Scientist: The target is a stress-response A/B barrel domain-containing protein from an Actinomycetota bacterium: MLEHVVLFRLPPGQLAGLDGFISALKQFLGECGDIVESRVVGDLGLRAANDRAYHVMAVIRFEDAASFLDYVGSEAHQTFLRDVIRARNVALAGIQVPSKTLEC

The starting nanobody, numbered sequentially, is: EVQLVESGGGLVQPGGSLRLSCTTSTSLSSFVAVGWYRQAPGKQRELVASIILEVEIRYADSMKGRFTISRDNARNTVFLEMNNLTTEDTAVYYCNAARLLPDDFLEKYWGQGTQVTVSS

The two are predicted to dock like this:
Amino acid sequence: MLEHVVLFRLPPGQLAGLDGFISALKQFLGECGDIVESRVVGDLGLRAANDRAYHVMAVIRFEDAASFLDYVGSEAHQTFLRDVIRARNVALAGIQVPSKTLEC
Amino acid sequence: EVQLVESGGGLVQPGGSLRLSCTTSTSLSSFVAVGWYRQAPGKQRELVASIILEVEIRYADSMKGRFTISRDNARNTVFLEMNNLTTEDTAVYYCNAARLLPDDFLEKYWGQGTQVTVSS
């Protein structure tokens, strides 16, 4: 199992569109066939406001790296990147981690 | 600029073997996936084998057991060893590499292909 964890930051002039962005992200993820499960959550806003703060986290679980690569290479994903991420200048930061190594 | 150069194609008789090589102009470690595809005349390009994250190997079902993919990071080279070839394996074989960009675009690179012909 592989988890793709990604943080999103909207440009300062676009925070009024945050709920719309979350809805578009959830809709896009619902259209993907390679995802085992996903979770999209908004930041709690506990930090003082600044231009580098991230606003949304997605955790997306895949069976393996091949499934993750099928997802990022899919037409739905490329459309979302072009029409939502790039069109709105949304910043991303992401990592891929093994799901089974998160024991305390 | 990423460049992929295939070699090792040619004419071989049924039941024969070939070893394809693909040399990359950049470190193999810079790619999330490397592998081989093939395309016969009038058909869609299809996966033959790939190595993902240096460790996960994926074969098309029809090639499993006959073909072996490997890589040599020191020489920036990906290999495909093909055994027990049949006329159905006749195709242009393409080296492929993929790089995952920071914004989650999957950037794909292709070689020019090498012809493999299996005939009596």

Colleague: Every structure and effect on binding here comes from a model, with nothing measured.

Scientist: The first round is R58E+D103Y+L106G. The binder's R58 and D103 form salt bridges with the target's D70 and R86, and its L106 rests on target V72 and G73. Is the variant an improvement?

Colleague: No, a large predicted regression, with no reliable pose. Removing both salt bridges and a hydrophobic side chain may be too much at once. The starting design stays.

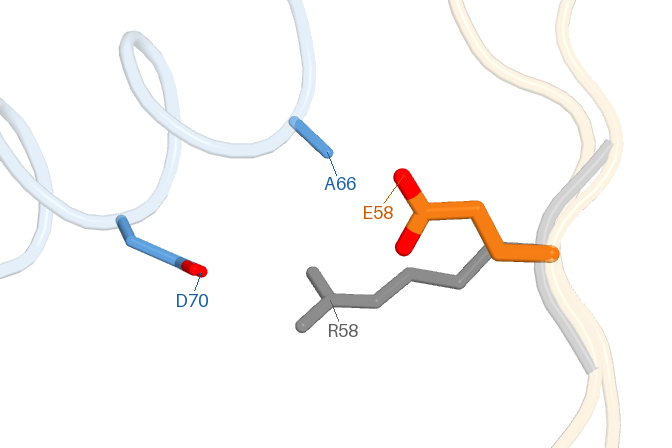
R58E, overlaid on the earlier pose near A66 and D70, with the old side chain gray, the new orange and target residues blue. These views use one predicted model apiece and draw its polar contacts as dashes; some don't hold up in repeat predictions, and the text doesn't count them.

Scientist: In I52N+R58K+F105W, I52 covers target A65, A66 and L69, R58 touches A66 and D70, and F105 meets L81. Does this outperform the start?

Colleague: It does in the model, becoming the best design so far. N52 keeps only L69, and K58 only A66, but W105 spans Q78, L81 and R86, and binder E56 gains a hydrogen bond to A66's backbone. The broader ring may help, though the credit can't be separated.

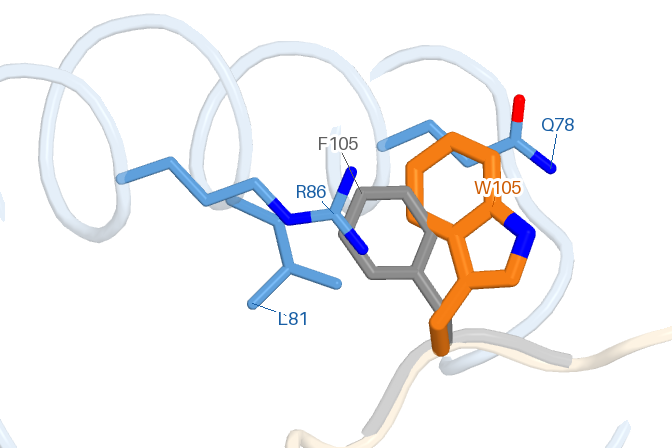
F105W beside target Q78, L81 and R86.

Scientist: Binder D104, in CDR3, hydrogen-bonds to H4 on a target strand. Would D104F help or hurt?

Colleague: Neither, really, by prediction, so it isn't kept. F104 lies against H4, L92 and G94, perhaps trading the hydrogen bond for packing of similar worth.

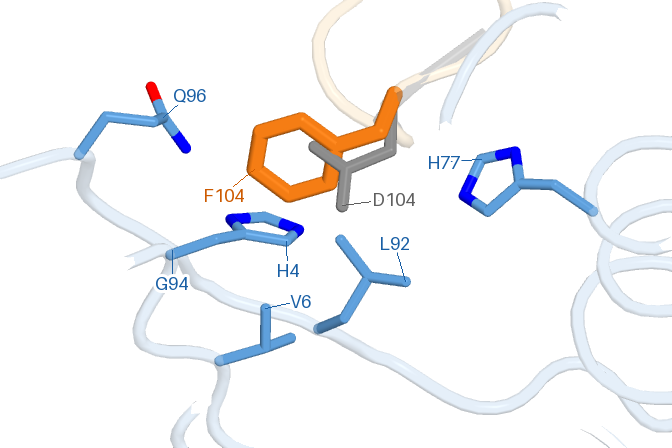
D104F among target H4, L92 and G94.

Scientist: V32, in CDR1, leans on the target's helical L69. Your verdict on V32A: tighter, looser or the same?

Colleague: About the same computed binding, and it is set aside. Alanine only grazes L69, suggesting that valine's contact contributes little.

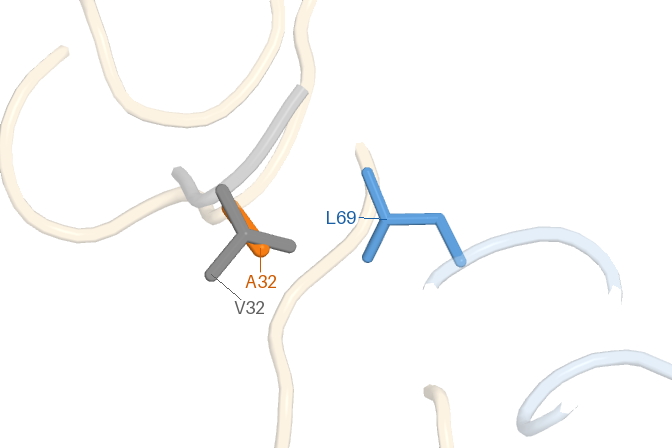
V32A next to target L69.

Scientist: N52, in CDR2, also touches target L69. How does N52T change affinity?

Colleague: It probably lowers it, the model says, so N52 stays. Threonine contacts A65 instead, and binder E56 loses its packing against D64. Branching near the backbone alone is an uncertain explanation; the lost contacts may matter more.

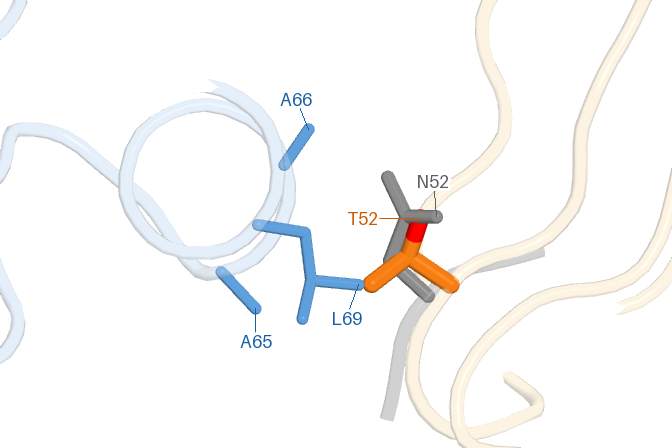
N52T near target A65, A66 and L69.

Scientist: Next is A33L+L100F+W105L. A33 grazes target L69, L100 sits on F68 and V72, and W105 covers Q78, L81 and R86. True or false: this boosts affinity?

Colleague: False; predicted affinity drops sharply, and no pose is convincing. Two enlarged side chains might crowd the helix while leucine covers less than tryptophan.

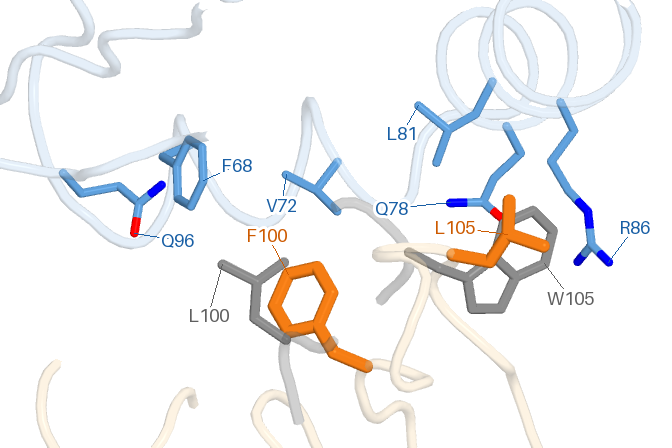
W105L and L100F with target F68, V72, Q78, L81 and R86.

Scientist: Take V32A+V34M+V55T+D104F. V32 contacts target L69 and D104 bonds to H4, while V34 and V55 have no lasting contact. Is that an improvement?

Colleague: Yes, a predicted improvement, and all four carry forward. A32 skims L69, F104 meets H4 and G94, and M34 and T55 stay clear. V32A and D104F were each neutral alone, so the contacts leave this gain unexplained.

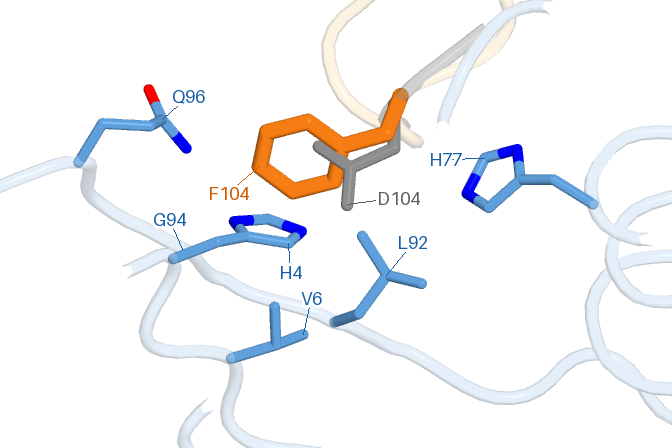
D104F near target H4 and G94.

Scientist: In N52H+L53M+D103T+L106Q, the old residues touch target L69, A65, R86 and the V72–G73 pair, respectively. Does it beat the best design so far?

Colleague: No, it is predicted to underperform badly. H52 shifts to A65 and A66, M53 adds F68, and Q106 keeps G73 and hydrogen-bonds to L69's backbone. T103 merely brushes L81. Losing the salt bridge and the V72 packing plausibly outweighs these additions.

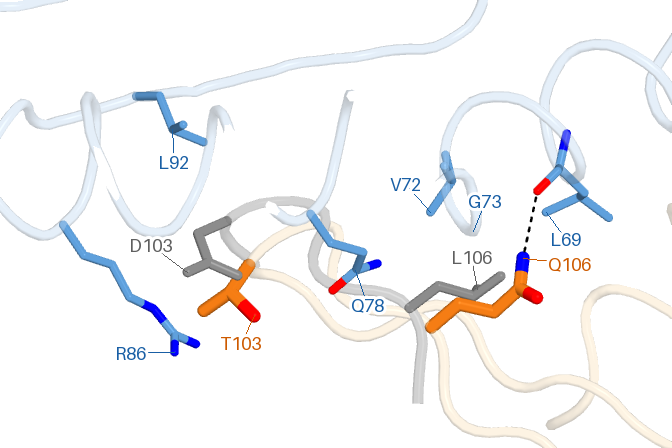
L106Q and D103T around target L69, V72, G73 and R86.

Scientist: Would N52R+L53D+L106I help or hurt? N52 rests on target L69, L53 on A65, and L106 on V72 and G73.

Colleague: Hurt, greatly, in the model, which finds no dependable pose. Two new charges against a nonpolar patch could be costly, though isoleucine's different shape may contribute.

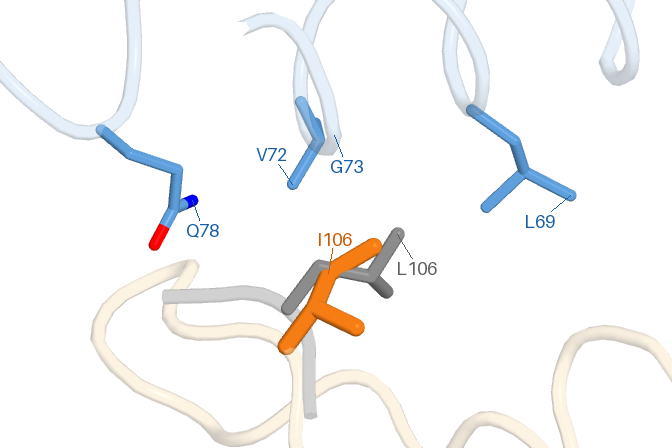
L106I by target V72 and G73.

Scientist: Now M34V+L53G+F104G+W105R. M34 has no steady partner, L53 touches target A65, F104 meets H4 and G94, and W105 spans Q78, L81 and R86. Tighter, looser or the same?

Colleague: Looser, as modelled. V34 and G53 make no steady contact, and G104 only skims V72, H77 and L81. Binder N52 gains A66, but R105 puts positive charge near target R86, and binder D103 loses its salt bridge there. Repulsion and the loss of two rings are plausible causes.

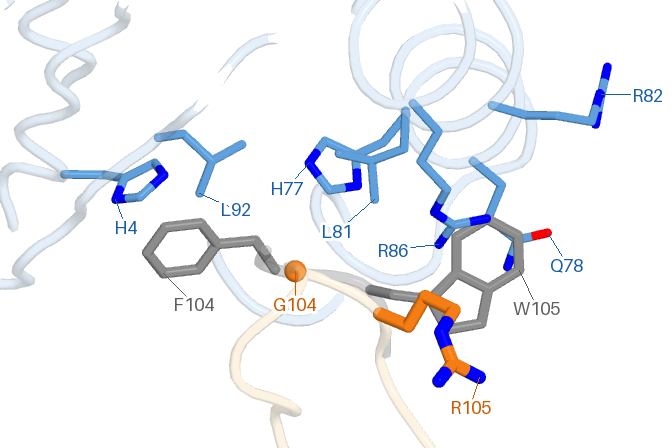
F104G and W105R near target H4, H77, L81 and R86.

Scientist: How does N52F+L53F+W105I change affinity? N52 contacts target L69, L53 contacts A65, and W105 has Q78, L81 and R86.

Colleague: It lowers predicted affinity a lot. Both phenylalanines reach A65 and L69, with F52 also on A66 and F53 on F68. But I105 hardly reaches R86, binder E56 loses its A66 hydrogen bond, and binder L106 leaves V72. Extra CDR2 bulk apparently can't compensate, and may itself displace the binder.

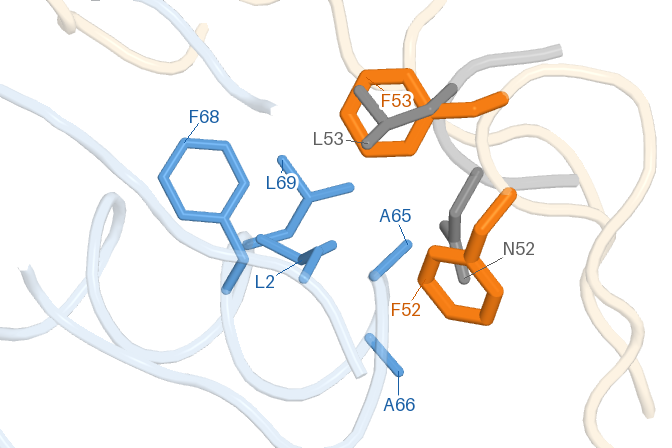
N52F and L53F against target A65, A66, F68 and L69.

Scientist: For S30A+N52V+I57L+F104D, S30 and I57 lack steady contacts, N52 touches target L69, and F104 touches H4 and G94. True or false: affinity rises?

Colleague: False; computed affinity stays about level, so nothing is kept. A30 and L57 remain uninvolved, V52 covers A65, A66 and L69, and D104 regains the H4 hydrogen bond. Valine is branched like threonine but holds on to L69, which may be why it is tolerated here.

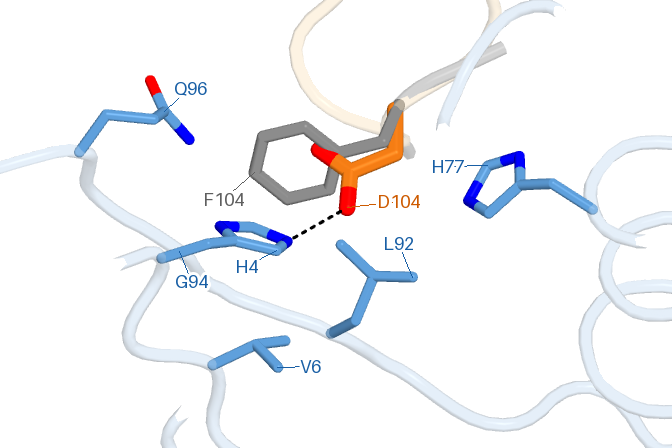
F104D beside target H4, L92 and G94.

Scientist: Is A32V+L100F+F104I an improvement? A32 brushes target L69, L100 lies on F68 and V72, and F104 on H4 and G94.

Colleague: No, a large predicted regression, without a trustworthy pose. Valine was acceptable at 32 earlier, and both L100F variants lack a reliable pose, so a ring may fit poorly there. Neither isolates that replacement.

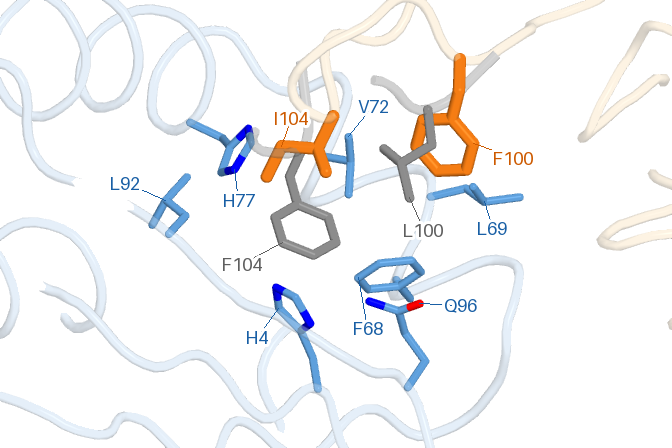
F104I and L100F with target H4, F68, V72 and L92.

Scientist: L53 packs against target A65. Does L53G alone outperform the best design so far?

Colleague: Yes, by prediction, and it carries forward. Glycine makes no steady contact, so the contacts don't explain the gain; perhaps CDR2 settles more easily. The earlier loss involving L53G probably came from its companions.

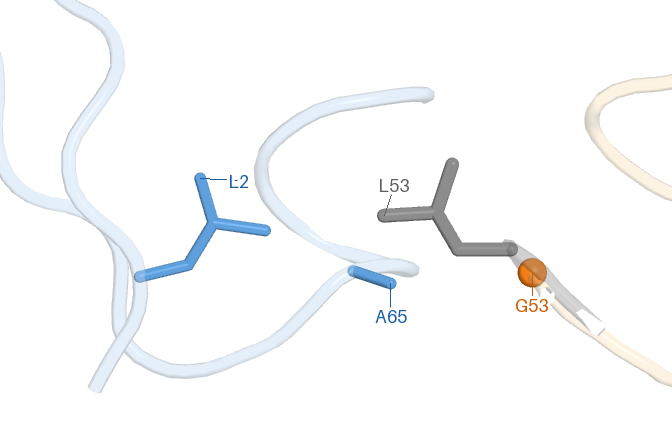
L53G near target L2 and A65.

Scientist: Would A33V+D103N+F104L help or hurt? A33 grazes target L69, D103 pairs with R86, and F104 now covers H4, L92 and G94.

Colleague: Hurt, substantially, in the prediction. V33 packs against L69 and L104 keeps H4 and L92, but N103 only brushes L81 and L92, and binder K58 leaves A66. Asparagine resembles aspartate without the charge, pointing to the lost salt bridge as a likely cause.

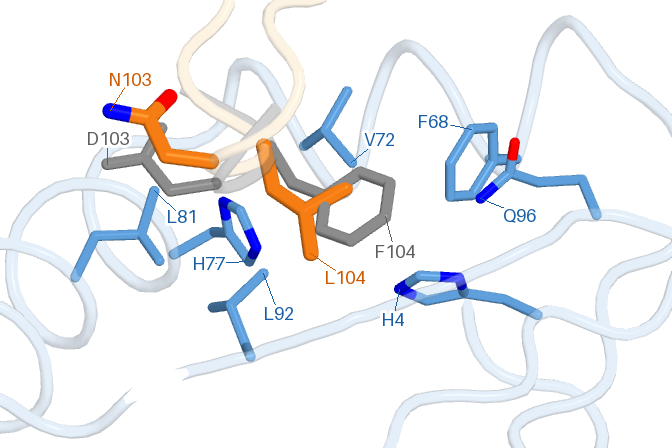
F104L and D103N around target H4, L81 and L92.

Scientist: Your verdict on L100V+D103Y+F104I? L100 sits on target F68 and V72, D103 pairs with R86, and F104 covers H4, L92 and G94.

Colleague: Much looser, as computed. V100 barely reaches L69, Y103 moves to L92, and I104 touches H4, V72, H77 and L92. Target A66 gains binder N52 but loses K58. The new packing seemingly can't replace leucine's reach and aspartate's charge.

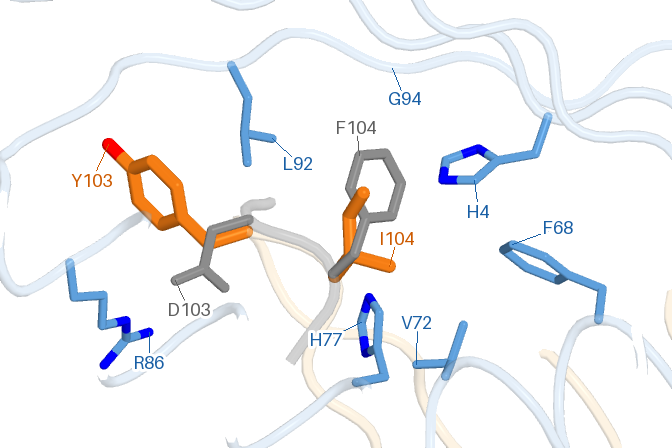
F104I and D103Y among target H4, V72, H77, R86 and L92.

Scientist: Which design comes out best overall?

Colleague: The one carrying V32A+V34M+I52N+L53G+V55T+R58K+D104F+F105W, predicted to bind far better than the start, with a confidently modelled interface: EVQLVESGGGLVQPGGSLRLSCTTSTSLSSFAAMGWYRQAPGKQRELVASINGETEIKYADSMKGRFTISRDNARNTVFLEMNNLTTEDTAVYYCNAARLLPDFWLEKYWGQGTQVTVSS

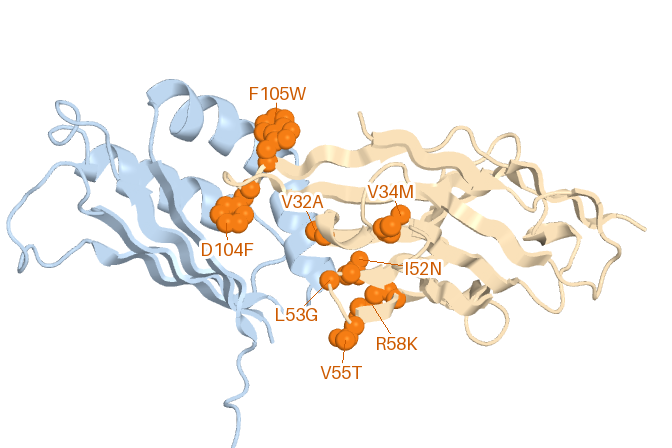
The final complex, with the target pale blue, the binder pale orange and changed side chains as orange spheres.

Scientist: What does this target want from a binder?

Colleague: The predictions favor a CDR3 with leucines at 100 and 106 against target F68, V72 and G73, aspartate at 103 paired with R86, and tryptophan at 105 across Q78, L81 and R86. That evidence comes from combined replacements. Position 104 accepts phenylalanine or aspartate beside target H4.

In CDR2, they favor asparagine, or possibly valine, at 52 against target L69, and glycine at 53. In the final model, binder E56 hydrogen-bonds to the backbone of target A65 and A66, while binder K58 pairs with target D64. The predictions argue against threonine at 52 and, less directly, against bulky or charged residues at 52 and 53, a ring at 100, removing the charge at 103, and positive charge near target R86.